Side-chain replacements in an antibody against a DUF2750 protein

The target was a DUF2750 domain-containing protein from Alteromonadaceae: MAEAIDSTLLATIAQYTPEERLNYLVKEVVKHQQVWILTDNDGCVMLNTDDEDCAPVWPSEAFAQAWATGEWADCKAIAIELKTWRTRWTYGLEGDNVAIAAFPSDDEEGLVISAQEFDYELQQLINKKKVN

The starting binder was an antibody Fv: VH: QVQLVQSGAEVKKPGASVKVSCKASGYTFTDYFIHWVRQAPGQGLEWMGRIFPEDGVTKYAPRLQDRVTMTRDTSTSTVYMELSSLRSEDTAVYYCARGTYDSQYGLYYWGQGTTVTVSS VL: DVVMTQSPLSLPVTLGQPASISCKSSQSLKLKYYPGPLNWFQQRPGQSPRRLIYEVSNRDSGVPDRFSGSGSGTDFTLKISRVEAEDVGVYYCMQNLYYPFTFGQGTRLEIK

Modelled complex:
Amino acid sequence: MAEAIDSTLLATIAQYTPEERLNYLVKEVVKHQQVWILTDNDGCVMLNTDDEDCAPVWPSEAFAQAWATGEWADCKAIAIELKTWRTRWTYGLEGDNVAIAAFPSDDEEGLVISAQEFDYELQQLINKKKVN
Amino acid sequence: QVQLVQSGAEVKKPGASVKVSCKASGYTFTDYFIHWVRQAPGQGLEWMGRIFPEDGVTKYAPRLQDRVTMTRDTSTSTVYMELSSLRSEDTAVYYCARGTYDSQYGLYYWGQGTTVTVSS
Amino acid sequence: DVVMTQSPLSLPVTLGQPASISCKSSQSLKLKYYPGPLNWFQQRPGQSPRRLIYEVSNRDSGVPDRFSGSGSGTDFTLKISRVEAEDVGVYYCMQNLYYPFTFGQGTRLEIK
């Protein structure tokens, strides 16, 4: 069972801009060394638009599972190890021209960025923690 | 070198609780998940859950979720697994395990195991 | 829960002969960009499990090259090209994609 999201955190995040959601996402991904995605019976959940396909990603199981409502209600959140994400998913998504939807919610689709741009943000924070 | 050293064997009665420790050394304790796996006599392996020591965030197997609690003490580099409301079927060897940098969920380093016997 | 089913459960083998252990998952473990979340462990009598193979086919350091892993989706195989006496023990597969992580029931390898 996914852990319930703290109500104070929910209230704070509800006020975030898309850029602030990306920053929160990057911090949590580096902290816990994992990226959360959704899966169904057919594989990874992808969001399709006329412009491009996006892979939605979340900072925790609880946030990913909370988004999985309606047509997504049968989806299951899983964690991808950060090393695997950076070495395999980044390359794969770039090669398939699939962008990242960073931390979407019911009311907010999240910032859409390339997998390489997402990887840059991860690398910057990883480098900062190594120096410290 | 990475070592996981567990506490000694325990004998418990049904309804009691047990708390097994796993002391880590040889690496940065807060950087890696610690998993717990148990093995009943003559049986296979059952993953019980894991904890991230930096912030104590846990994930438990649904079968055990109501009875298992995992905690850590970063000052002693030690993880604890507590199983409450013990039953005879909880008799098992309990292992802590850690992955590698490249495969954190793969359970590469194992503790020596702690035998817990639940008998009436 | 993903059920991992091993066969055979008991595997008597003549020294020097090959051995093959099957592991099947109740649902696909295939993700497009994921290297495969299937691991193989060996447990010798009285010892903790020892990981042999991770990500389907990668041998850990110190594991003899007579051990090899293969497969994808729902079907995975561990092979030992020439069984030696030290290979006696129980072999487990494990998936680490879907929570809870799950093991196969084990295959006991014995020398005839």

HC and LC mark the binder's heavy and light chains, each numbered sequentially rather than by an antibody scheme. Nothing was measured experimentally; all structures and binding effects were computed predictions.

The site spanned helices, strands and loops. In the starting model, the HC met a polar region that included target K31, H32, E61, E81 and K83. The LC lay against a more hydrophobic surface around target I78, W89 and L93, bordered by R88 and D96. Each mutant was built from, and compared with, the best design so far, called the parent sequence.

The first mutant combined D to E at HC position 102, S to R at HC position 103 and Y to V at LC position 33. With these replacements, affinity was predicted to fall sharply. HC D102 had formed a salt bridge with target K83, and HC S103 had only grazed target E81. LC Y33 had rested against target W89, G92, L93 and D96, hydrogen bonding to the last. Valine lacks that reach and the hydroxyl, a plausible cause, but the mutant could not be placed reliably on the target.

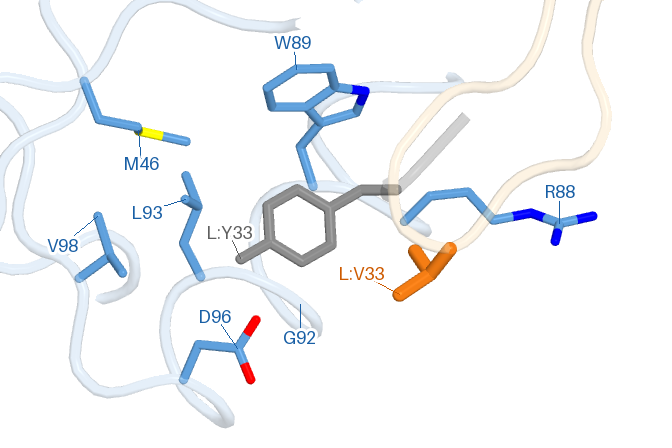
Y to V at LC position 33 is overlaid on the parent pose near target W89, L93 and D96, with the old side chain gray, the new one orange and target residues blue. Throughout, dashed lines are the polar contacts of just the one model drawn; the text counts only contacts that most of the models share.

The second mutant carried R to Y at HC position 50, L to N at LC position 31 and L to Y at LC position 97. Predicted binding moved steeply downward. LC L31 and L97 had touched target C44 and I78 respectively, while HC R50 had brushed target Q34 and W36. No dependable complex emerged. Making one leucine polar and the other bulkier may have spoiled their packing.

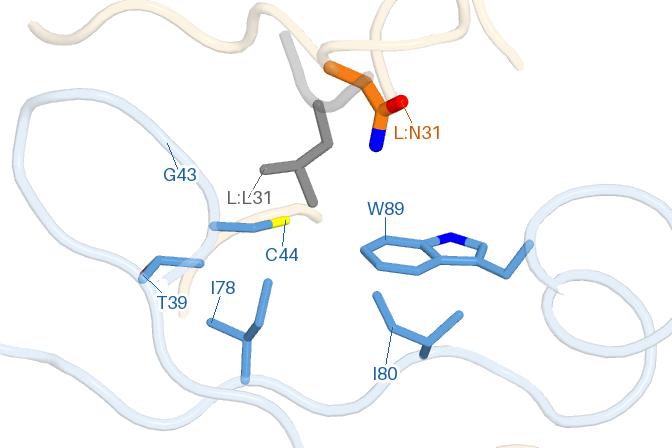
L to N at LC position 31 is overlaid on the parent pose near target C44, I78 and W89.

The third mutant had K to R at LC position 32. Relative to the parent sequence, the modelled association was essentially unaltered. Arginine preserved the salt bridge to target D96 and added contact with target M46, while LC Y33 gained a hydrogen bond to the backbone of target G92. Either positive side chain apparently served, and the extra contacts brought no clear benefit. Lysine stayed.

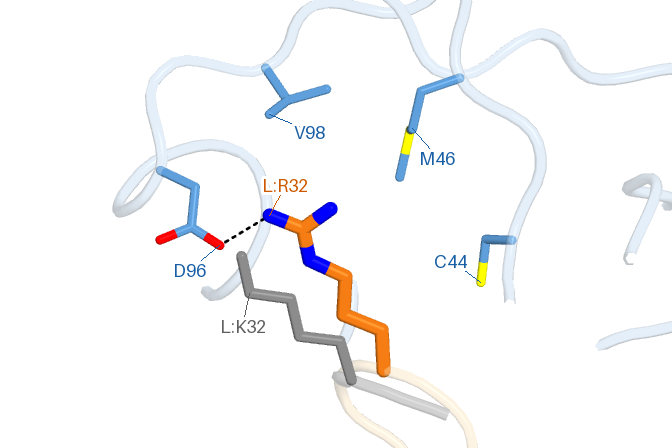
K to R at LC position 32 is shown with target M46 and D96.

The fourth mutant paired S to Y at HC position 103 with Y to T at LC position 33. What the pair did was greatly reduce predicted binding, leaving no trustworthy pose. Threonine has a hydroxyl but is probably too short to cover target W89 and L93 and reach D96 as tyrosine had. A bulky ring in place of the HC serine near target E81 could also have contributed.

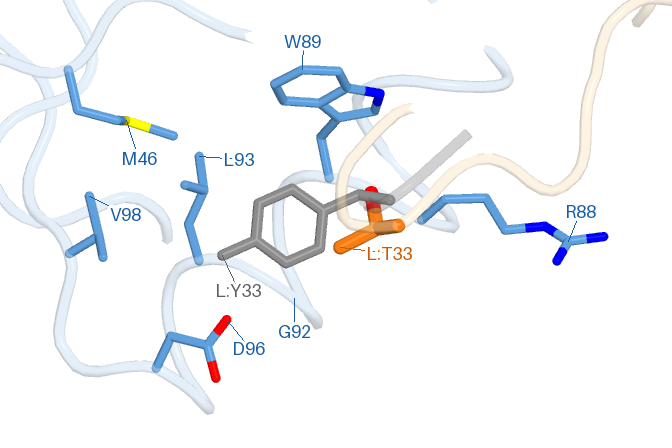
Y to T at LC position 33 is overlaid on the parent pose near target W89, G92, L93 and D96.

The fifth mutant had E to D at HC position 54 and D to Q at HC position 102. The computed verdict was a large loss of binding. HC E54 had scarcely reached target K31, whereas HC D102 had paired with target K83. Removing the charge opposite that lysine seemed the likelier cause, although the new contacts could not be established.

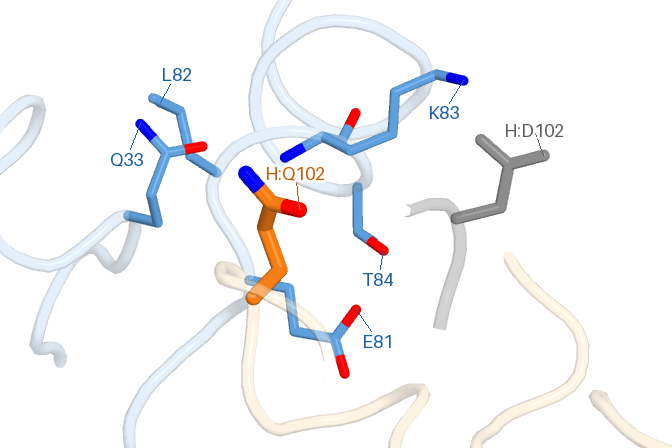
D to Q at HC position 102 is overlaid on the parent pose near target E81, K83 and T84.

The sixth mutant, with L to N at LC position 31 and Y to F at LC position 99, was expected to bind far less tightly than the parent sequence. Its placement was uncertain. LC Y99 had made only marginal contact with target W36 and K76, so suspicion fell again on losing the hydrophobic leucine beside target C44.

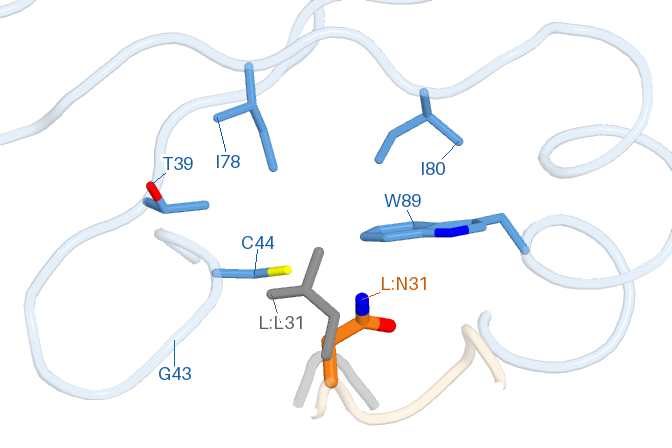
L to N at LC position 31 is overlaid on the parent pose among target C44, I78, I80 and W89.

The seventh mutant combined Y to A at HC position 101 with L to D at LC position 31. Given both, affinity was predicted to drop heavily, and no reliable pose was found. Alanine removed the ring that had leaned on target K83. Aspartate put a charge where leucine had met target C44, and burying an unpaired charge is generally costly. Either could have been responsible.

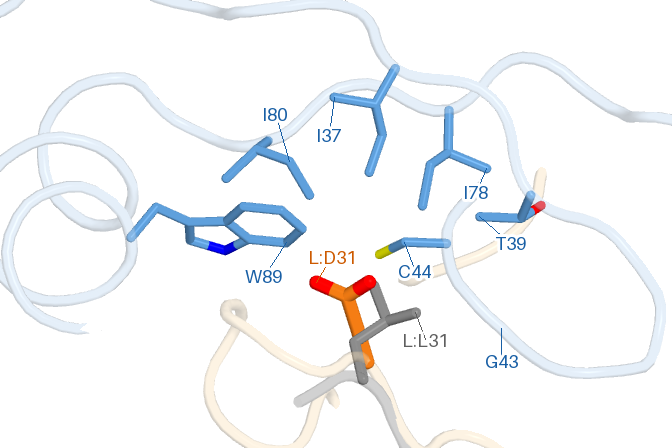
L to D at LC position 31 is overlaid on the parent pose near target I37, C44, I78 and W89.

The eighth mutant carried K to G at LC position 32 and Y to L at LC position 33. The direction of predicted binding was strongly downward, with no convincing complex. Both original side chains had engaged target D96, through a salt bridge and a hydrogen bond, and neither new one could supply those bonds. Leucine's hydrophobic bulk was apparently insufficient in this combination.

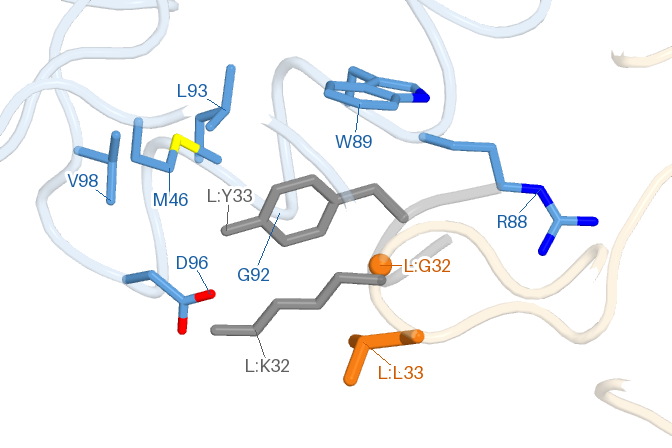
K to G at LC position 32 and Y to L at LC position 33 are overlaid on the parent pose near target W89, L93 and D96.

The ninth mutant had D to Y at HC position 55 and Q to D at HC position 104. Relative to the parent sequence, still the starting design, this strengthened the modelled association. HC D55 had made a salt bridge with target K31 and a hydrogen bond with target H32; tyrosine instead lay against target K31 and K129, whose long hydrocarbon stems can suit a ring. HC D104 kept the backbone hydrogen bond to target E81 and, despite sitting near that like charge, added packing and a salt bridge with target K83.

The pose also shifted. HC D102 lost its bridge to target K83, HC F52 moved from target K31 and H32 to Q33, HC F33 also met target Q33, and HC R50 hydrogen bonded to target Q34. Neither replacement could be credited alone, and both entered the parent sequence.

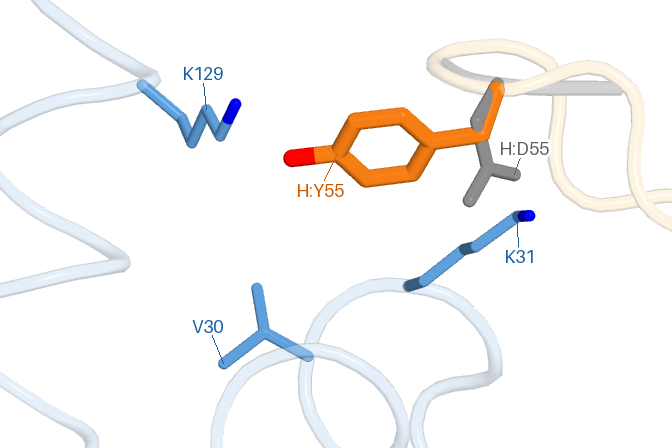
D to Y at HC position 55 is shown near target V30, K31 and K129, with the old binder overlaid on the new pose.

The tenth mutant had Y to F at HC position 105. What this did was boost predicted binding. Removing the hydroxyl cost a hydrogen bond to target Q34, but the ring stayed against target E81 and the backbone regained a hydrogen bond to it. The hydroxyl may not have repaid the cost of shedding its water. The replacement was carried forward.

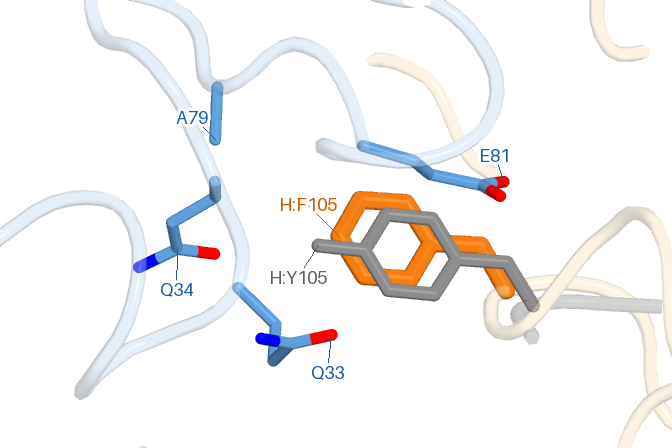
Y to F at HC position 105 is shown with target Q34, A79 and E81.

The eleventh mutant paired F to Y at HC position 52 with D to E at HC position 102. The computed verdict on binding was no appreciable change. Either ring rested on target Q33, and the acid remained peripheral, skimming target E81 and T84 instead of E81 and K83. Neither replacement added a firm interaction, and the parent sequence was retained.

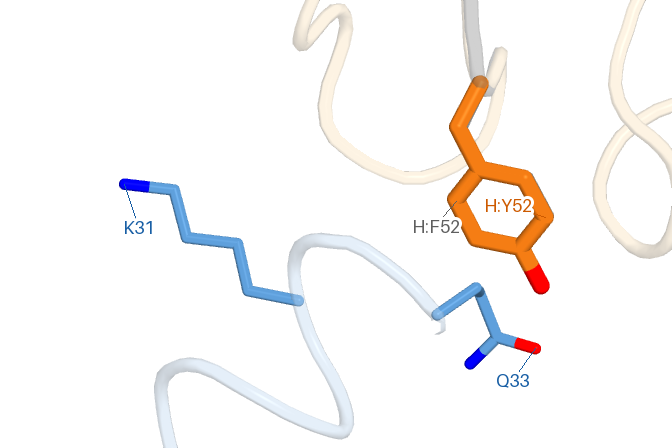
F to Y at HC position 52 is shown with target K31 and Q33.

The twelfth mutant, with F to Y at HC position 52, E to Y at HC position 54 and N to D at LC position 96, was expected to bind more tightly than the parent sequence. HC Y52 stayed on target Q33 and now hydrogen bonded to target K129. HC Y54 packed against that lysine, where glutamate had lacked a steady partner. LC position 96 had no persistent target contact before or after, so its role was unexplained. Elsewhere, LC Y99 gained contact with target A79, and HC F105 lost its backbone bond to target E81. Gathering tyrosines around target K129 plausibly helped, and all three replacements were kept.

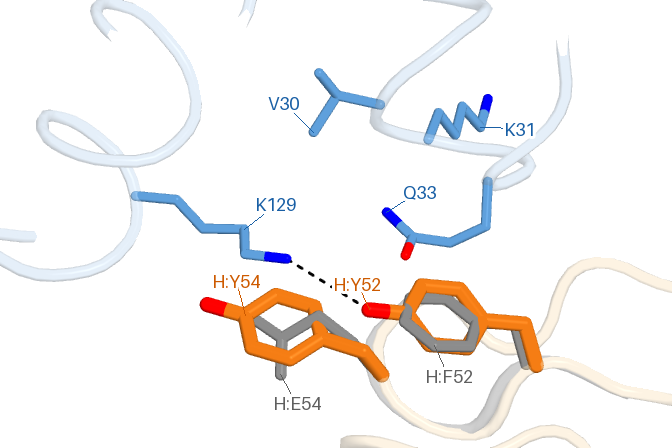
F to Y at HC position 52 and E to Y at HC position 54 are shown with target K31, Q33 and K129.

The thirteenth mutant combined Y to H at HC position 52 with S to R at HC position 103. With these replacements, affinity was predicted to decrease. Histidine still touched target Q33 but lost the bond to target K129. HC S103 had by then been hydrogen bonding to target E81; arginine gave that up and brought positive charge near target R88. HC F105 recovered its backbone bond to target E81, apparently too little to compensate. Neither replacement was kept.

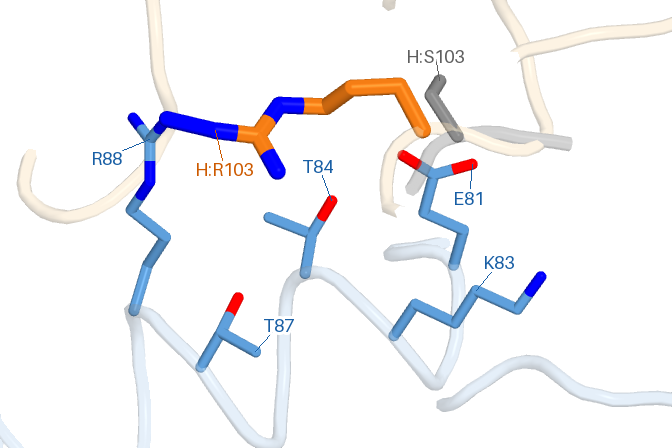
S to R at HC position 103 is shown with target E81, T84 and R88.

The fourteenth mutant carried F to Y at HC position 33, D to P at HC position 104 and P to E at LC position 35. Predicted binding went sharply downward, and the pose was unresolved. HC F33 had contacted target Q33, and LC P35 target R88. Proline at HC position 104 removed the charge paired with target K83 and may have distorted the backbone beside target E81, though the separate effects were unknown.

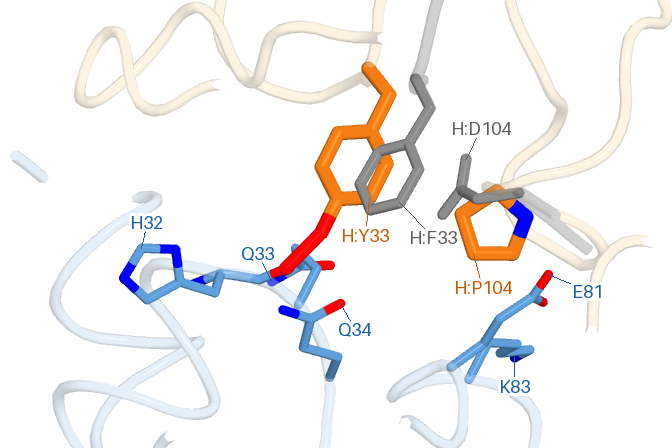
D to P at HC position 104 and F to Y at HC position 33 are overlaid on the parent pose near target Q33, E81 and K83.

The best design overall was the twelfth mutant: VH: QVQLVQSGAEVKKPGASVKVSCKASGYTFTDYFIHWVRQAPGQGLEWMGRIYPYYGVTKYAPRLQDRVTMTRDTSTSTVYMELSSLRSEDTAVYYCARGTYDSDFGLYYWGQGTTVTVSS VL: DVVMTQSPLSLPVTLGQPASISCKSSQSLKLKYYPGPLNWFQQRPGQSPRRLIYEVSNRDSGVPDRFSGSGSGTDFTLKISRVEAEDVGVYYCMQDLYYPFTFGQGTRLEIK

It differed from the start by HC Y52, Y54, Y55, D104 and F105, and LC D96. Its interface was modelled with confidence, and it was predicted to bind far better than the starting design.

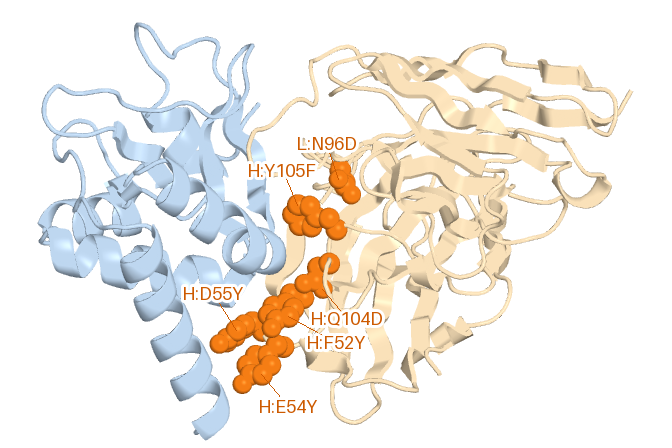
The final complex is shown with the target pale blue, the binder pale orange and the side chains that differ from the start as orange spheres.

On the HC, the predictions favored tyrosines at positions 52, 54 and 55 around target K31, Q33 and K129, and phenylalanine at position 105 against target A79 and E81. They also favored an acid within reach of target K83, finally HC D104, and a small serine at HC position 103 beside target E81. On the LC, they favored keeping hydrophobic L31, finally against target I78 and W89, a positive side chain at position 32 for target D96, and Y33 against the helical surface from target W89 to D96.

They argued against polar residues at LC position 31, smaller nonaromatic ones at LC position 33, bulky or positive ones at HC position 103, and proline at HC position 104. Each of these warnings came from combined replacements and so remained an inference.